Client: Which surface of the target, a plasmid stabilization protein from Methanomicrobiales, does this nanobody cover?

Target: MVECKYKKACIKDLVNVPTTHKDKIAKIIFEDIPESDSIWECGLDITPMKGYPECYRVRVGKYRIGLKISDNIIKFYRIKSREEIYSVFP

Starting nanobody: QVQLQESGGGLVQAGGSLRLSCAASGQTSAIEGVGWFRQAPGKEREFVALILFENDITYYADSVQGRFTISRDNAETTVYLQMNSLKPEDTAVYYCAARVSRRLVSSPKSRYWGQGTQVTVSS

The predicted pose of the binder on its target:
């Protein structure tokens, strides 16, 4: 059973995503993940970040959703292109 | 459990305004956020606006950005959608939905829906 938290920076990042990716990412972070029993069962391309065991990224086209998972709490940090995500997350 | 009741829908001319209300009852302390959705005939339900209670962040669909405002009373369990500069394409049944902590309520459901209120924008 998941619980989701959202950093202000993540929502600010989302506003700046072009519309074609924005709606899909918004559905993932506001609907698909929070309504699931496990993020691992959402059919997402989710990968741990090397050197940071609590940190993961979800691939959505050219965008990455940076998040941390601790004790069934999923905290969404940043949404950036694959080129930009590593400069701001973790 | 959580129950939601929408109100404030109706018929309005293009360019006009309406304010929708979403009143929550039941285990309202478990509510983490409220969103508005809409469904036009023959179309899928689409997201309109969201307010997250933890940090009062709002988020809007691009189609309503700058025209619609979601808000709430901090001491109350009522969330509002102020709709300005209405267009015929805004015509739909509007639903509010509450996301709740499943940890704090005895329910398998994390989201509860209202019954919907009709908004019709005439040209």
């Amino acid at each position: 059973m998941v619980e989701c938290k959202y950093k202000k920076a993540c929502i600010k990042d989302l506003v700046n995503v072009p519309t074609t990716h924005k709606d899909k990412i918004a559905k993932i972070i506001f609907e698909d993940i929070p309504e699931s029993d496990s993020i691992w069962e959402c059919g997402l391309d989710i990968t741990p970040m090397k050197g940071y065991p609590e940190c993961y990224r979800v691939r959505v086209g050219k965008y990455r959703i940076g998040l941390k998972i601790s004790d069934n709490i999923i905290k969404f940090y940043r949404i950036k292109s694959r080129e930009e995500i590593y400069s701001v997350f973790p | 459990q959580v129950q939601l009741q929408e109100s404030g829908g109706g018929l309005v001319q293009a360019g006009g305004s309406l304010r929708l209300s979403c009143a929550a009852s039941g285990q309202t302390s478990a509510i983490e956020g409220v969103g508005w959705f809409r469904q036009a005939p023959g179309k899928e339900r689409e997201f309109v606006a969201l307010i997250l209670f933890e940090n009062d962040i709002t988020y809007y669909a691009d189609s309503v950005q700058g025209r619609f405002t979601i808000s709430r009373d901090n001491a109350e369990t009522t969330v509002y959608l102020q709709m300005n500069s209405l267009k015929p394409e805004d015509t739909a049944v509007y639903y509010c939905a509450a996301r709740v902590s499943r940890r704090l309520v005895s329910s398998p459901k994390s989201r509860y829906w209202g019954q919907g209120t009709q908004v019709t924008v005439s040209s």

Consultant: It covers a hydrophobic helical patch around target Ile11 and Phe30, the N-terminal strand, and an acidic rim of Glu31, Glu35 and Asp37. All structures and outcomes here are predicted, with no binding measured. Numbering is sequential, following no antibody scheme.

Client: What do nanobody mutations Leu50 to Tyr and Ser101 to Lys do?

Consultant: Computed binding falls sharply. Leu50 in CDR2 rests on target Phe30, while Ser101 in CDR3 grazes target Glu3. The variant cannot be placed reliably, so crowding by tyrosine is only a guess.

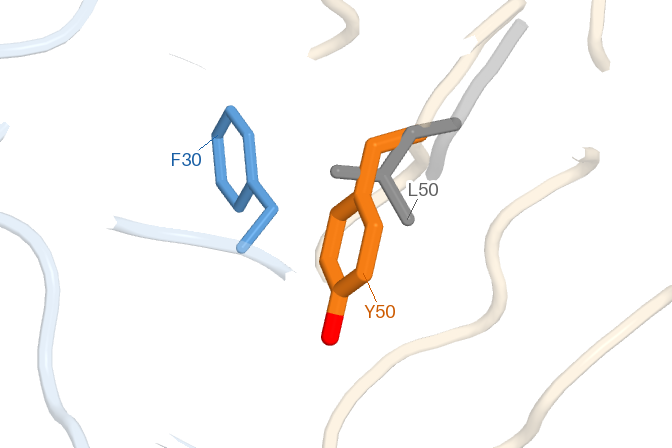
Leu50 to Tyr beside target Phe30, with the old side chain gray, the new orange and target residues blue. Only one of the repeated predictions is pictured each time, with dashes for its possible hydrogen bonds; the text goes by what most predictions agree on, which may be fewer bonds.

Client: And Leu50 to Lys with Thr58 to Ile?

Consultant: That ranks far lower, with no dependable pose. Thr58 only brushes target Ile11. Both replacements of Leu50 suggest that target Phe30 prefers a compact, nonpolar neighbor, though neither is isolated.

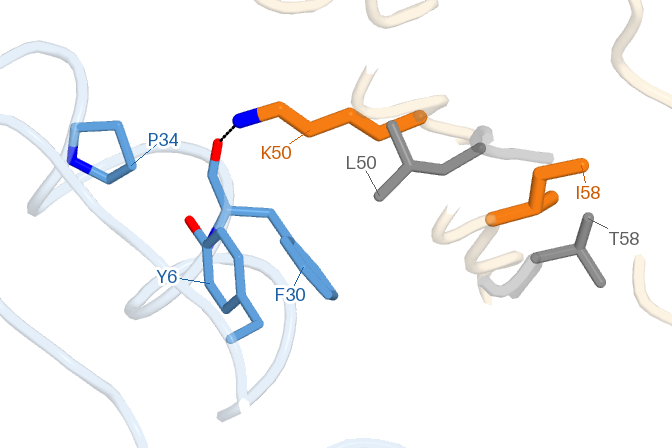
Leu50 to Lys and Thr58 to Ile, with target Tyr6, Phe30 and Pro34.

Client: Val34 to Ile with Asn55 to Asp?

Consultant: Predicted binding is much weaker. Val34 in CDR1 has no steady contact; Asn55 in CDR2 hydrogen-bonds to the target's Tyr6 backbone and touches its Lys8. The variant's placement is uncertain, leaving the cause open.

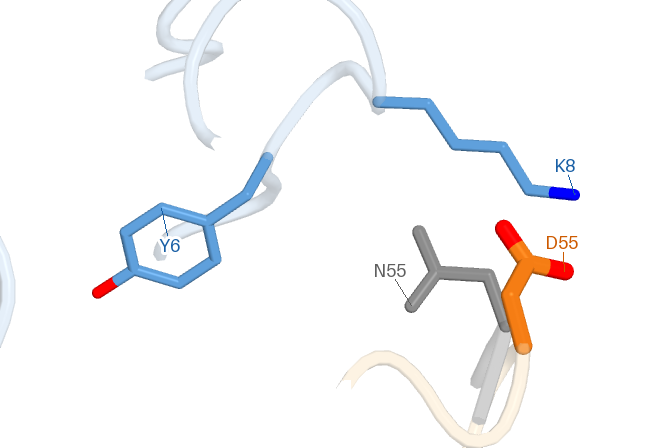
Asn55 to Asp, overlaid on the earlier pose, near target Tyr6 and Lys8.

Client: Tyr59 to Arg with Ser110 to Met?

Consultant: This is expected to be a far weaker binder. Tyr59 in CDR2 lies against target Leu14, Val15, Lys22, Ala26 and Phe30, whereas Ser110 skims target Pro34 and Glu35. No clear pose emerges; arginine probably suits the ring's largely hydrophobic site poorly.

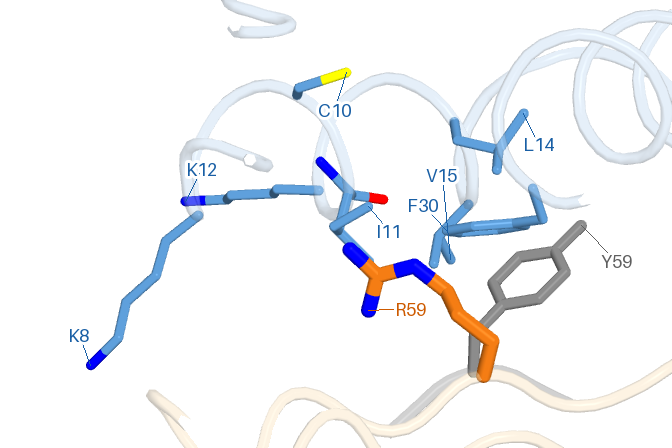
Tyr59 to Arg, overlaid on the earlier pose, near target Leu14, Val15 and Phe30.

Client: Asn55 to Glu with Ile57 to Ala?

Consultant: This step ranks higher and becomes the incumbent, the design that later mutations build on. Glu55 keeps the backbone bond to target Tyr6 and leans on that residue instead of Lys8. Ile57 touches target Lys8 and Ile11, while alanine scarcely reaches Ile11. Either mutation could be responsible.

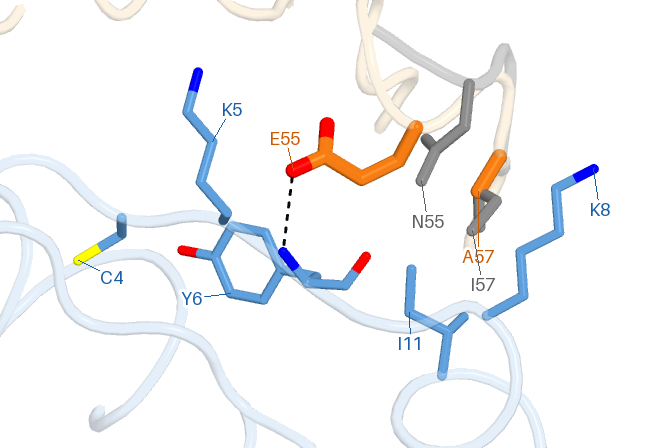
Asn55 to Glu and Ile57 to Ala, with target Tyr6, Lys8 and Ile11.

Client: Glu55 back to Asn, with Arg111 to Lys?

Consultant: Computed binding goes down. Asn55 retains the backbone bond but loses the packing on target Tyr6. Arg111 in CDR3 forms salt bridges with target Glu31 and Glu35, whereas lysine hardly reaches Glu35, suggesting that charge alone is insufficient.

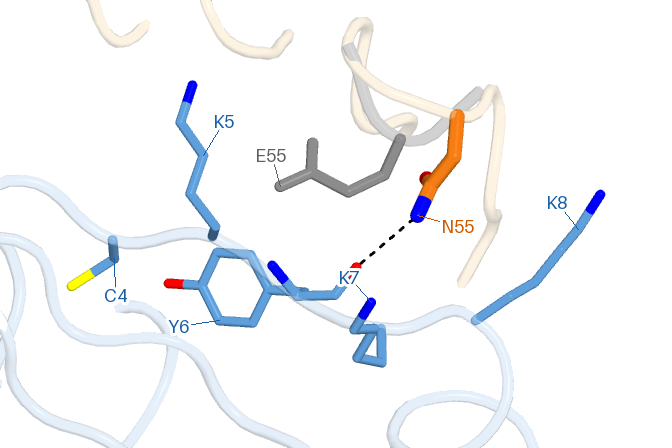
Glu55 to Asn beside target Lys5, Tyr6 and Lys8.

Client: Ser110 to Leu with Arg111 to Ile?

Consultant: The pair is predicted to impair binding severely, and yields no trustworthy pose. Hydrophobic side chains cannot replace Arg111's salt bridges to the acidic rim, which plausibly explains the drop.

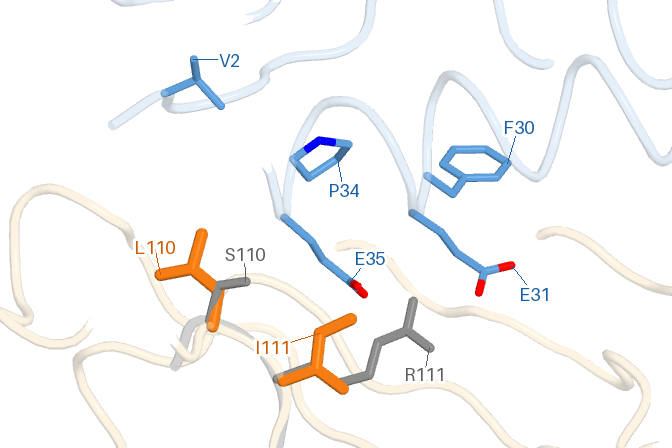
Ser110 to Leu and Arg111 to Ile, overlaid on the earlier pose, near target Glu31, Pro34 and Glu35.

Client: Glu55 to Ser with Arg103 to Ser?

Consultant: It ranks far below the incumbent, without a settled pose. Serine cannot reproduce the salt bridge from Arg103 in CDR3 to target Glu3, and may be too short for Glu55's contacts with target Tyr6.

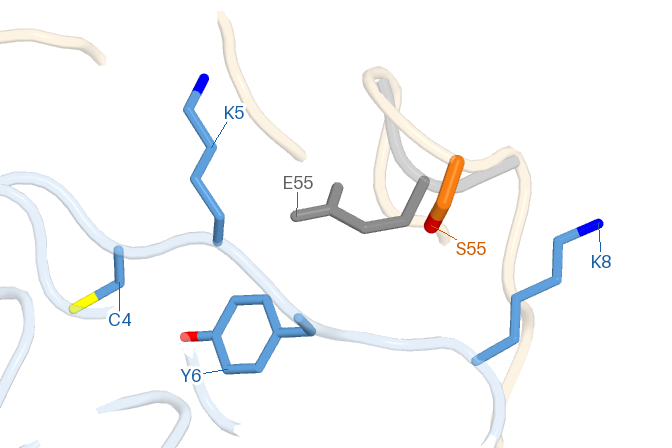
Glu55 to Ser, overlaid on the earlier pose, near target Tyr6 and Lys8.

Client: Glu55 to Val with Pro108 to Arg?

Consultant: Predicted binding is stronger, and both carry forward. Val55 gives up target Tyr6 to rest on Lys8. In CDR3, Arg108 forms a salt bridge with target Asp37, where proline has no steady contact. Elsewhere, binder Arg99 gains a bond to the target's Phe30 backbone and Arg103 loses its bridge, so credit is hard to assign.

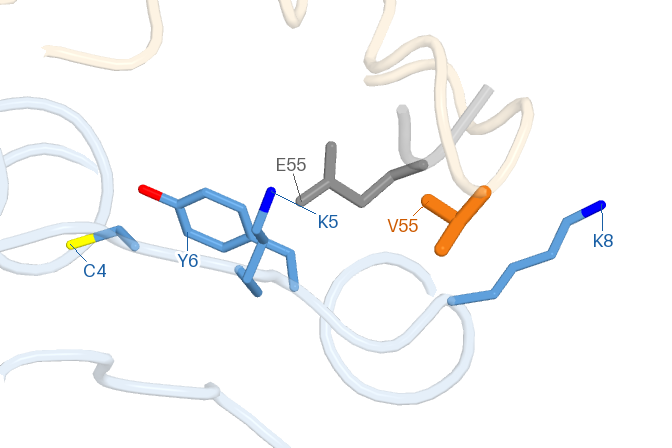
Glu55 to Val beside target Tyr6 and Lys8.

Client: Glu32 to Leu with Gly33 to Ser, both in CDR1?

Consultant: Computed binding goes up, making this the incumbent. Glu32 pairs with target Lys5 but sits near the like-charged Glu3; leucine packs against Glu3 instead. Relieving repulsion may help, though Ser33, which like glycine lacks steady target contact, could act through loop shape.

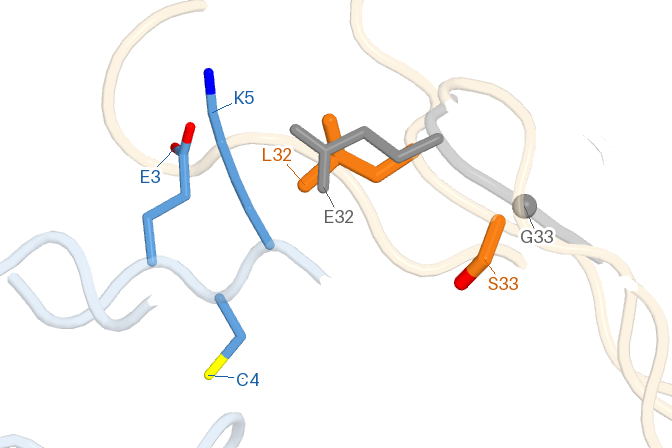
Glu32 to Leu and Gly33 to Ser, with target Glu3, Cys4 and Lys5.

Client: Ser106 to Asp, with Arg108 back to Pro?

Consultant: Predicted binding is essentially unchanged, so the incumbent stays. Neither residue at 106 engages the target, and proline trades the Asp37 bridge for a glancing touch on target Met1. That bridge appears dispensable, unless Asp106 compensates.

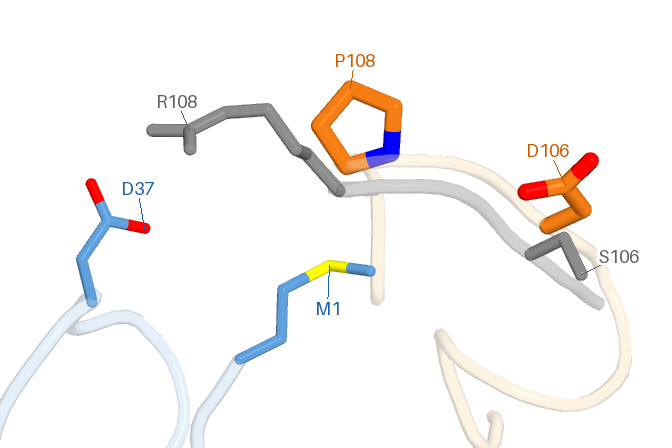
Arg108 to Pro and Ser106 to Asp, with target Met1 and Asp37.

Client: Leu52 to Gln with Arg99 to Ser?

Consultant: This ranks lower, and the pose changes. Leu52 in CDR2 nestles among target Tyr6, Ile11 and Phe30; glutamine instead bonds to the target's Ile46 backbone. Arg99 in CDR3 bonds to the target's Phe30 backbone, lies along Pro34 and pairs with Glu35, all lost with serine. Both original residues may help orient the nanobody.

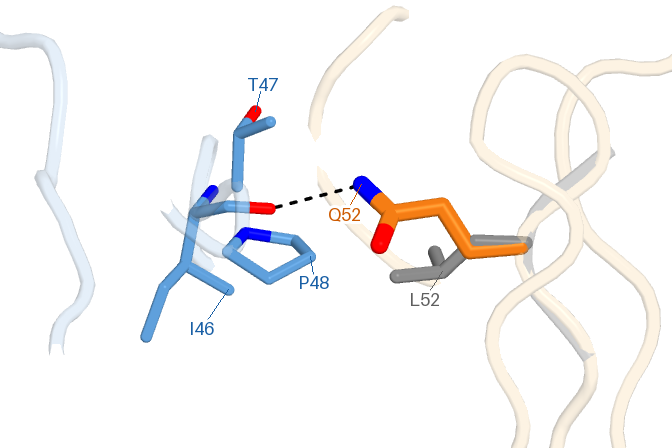
Leu52 to Gln, with the old binder overlaid on the new pose, near target Ile46, Thr47 and Pro48.

Client: Thr58 to Val with Arg111 to Thr?

Consultant: Computed binding drops steeply. Position 58 just grazes target Ile11 either way, while Thr111 loses arginine's bridge to target Glu35. That loss is the likelier cause, consistent with the other Arg111 replacements.

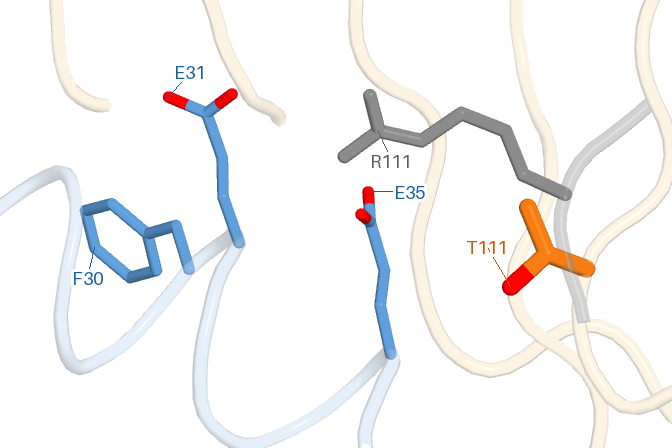
Arg111 to Thr beside target Phe30, Glu31 and Glu35.

Client: Arg99 to Tyr with Arg103 to Tyr?

Consultant: A much weaker binder is expected. Tyr99 still touches target Pro34 and bonds to the Cys4 backbone, but forfeits the Phe30 bond and Glu35 bridge. Position 103 shifts from target Ile73 to Glu3. Removing positive charges near this acidic surface probably outweighs the new contacts.

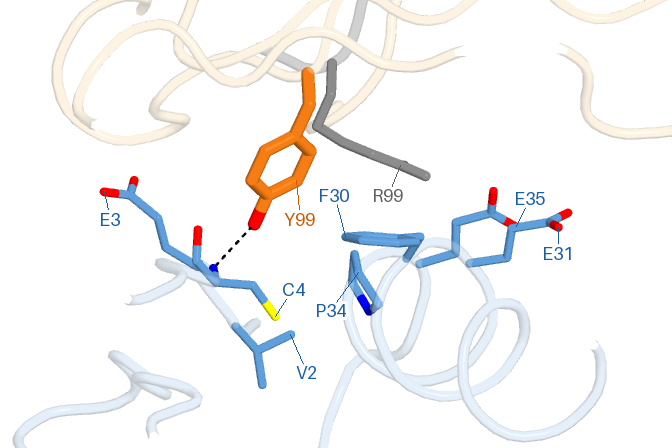
Arg99 to Tyr among target Cys4, Phe30, Pro34 and Glu35.

Client: Leu32 to Phe with Leu52 to Arg?

Consultant: This step ranks far lower, with no credible placement. Arginine would bring charge into Leu52's hydrophobic site, and phenylalanine may be too bulky where Leu32 meets target Glu3.

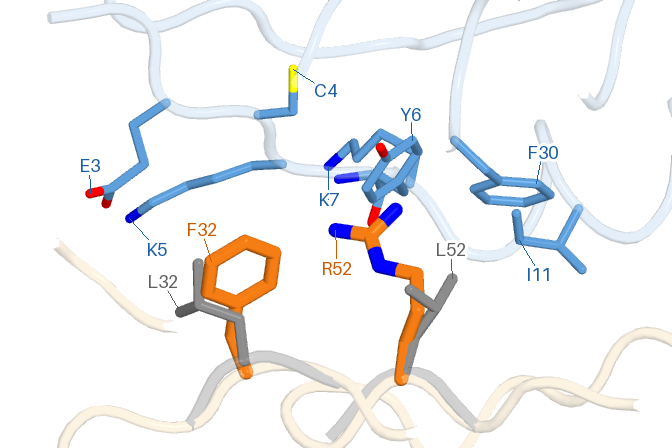
Leu52 to Arg and Leu32 to Phe, overlaid on the earlier pose, near target Glu3, Tyr6, Ile11 and Phe30.

Client: Asp56 to Ser with Ser101 to Phe?

Consultant: These are predicted to impair binding greatly, leaving the pose unresolved. Asp56 in CDR2 only skims target Lys8, but Ser101 now hydrogen-bonds to target Glu3. As with lysine earlier, a large replacement may not fit.

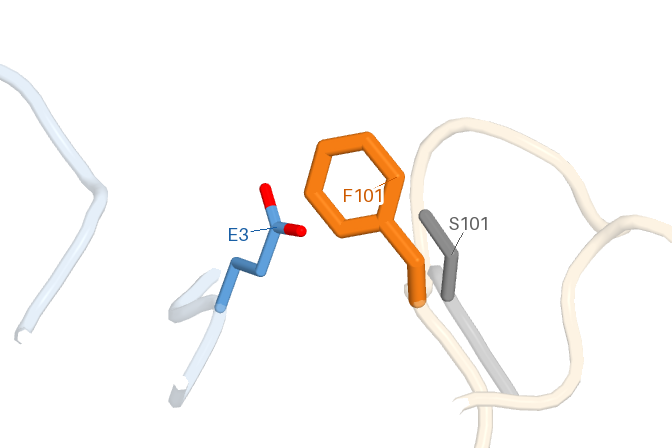
Ser101 to Phe beside target Glu3.

Client: Which design ranks highest overall?

Consultant: The incumbent carrying Glu32 to Leu, Gly33 to Ser, Asn55 to Val, Ile57 to Ala and Pro108 to Arg. Its predicted binding is far stronger than the starting nanobody's, and its interface is confidently modelled.

Final nanobody: QVQLQESGGGLVQAGGSLRLSCAASGQTSAILSVGWFRQAPGKEREFVALILFEVDATYYADSVQGRFTISRDNAETTVYLQMNSLKPEDTAVYYCAARVSRRLVSSRKSRYWGQGTQVTVSS

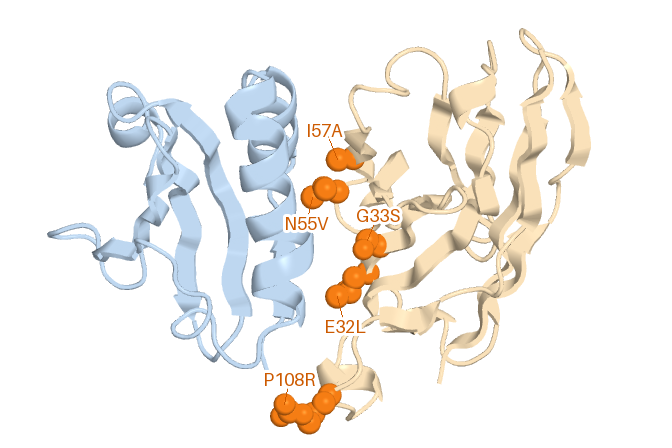
The final complex, target pale blue and binder pale orange, with side chains that differ from the start as orange spheres.

Client: So what does this target want from a binder?

Consultant: The predictions favor a hydrophobic CDR2 face, with Leu50, Leu52 and aromatic Tyr59 around target Phe30, flanked by framework Asp62 pairing with target Lys22. In CDR3 they favor arginines at 99 and 111 for target Glu35, and a small hydrogen-bonding residue at 101 for Glu3. Binder Arg102 grips the target backbone but is untested, and Arg108 seems optional. Leu32, Val55 and Ala57 suit the edges.

Mutations come in pairs, so individual roles remain inferences. Still, the predictions argue against charge at 50, 52 or 59, bulk at 101, and replacing Arg99 or Arg111, even with lysine at 111.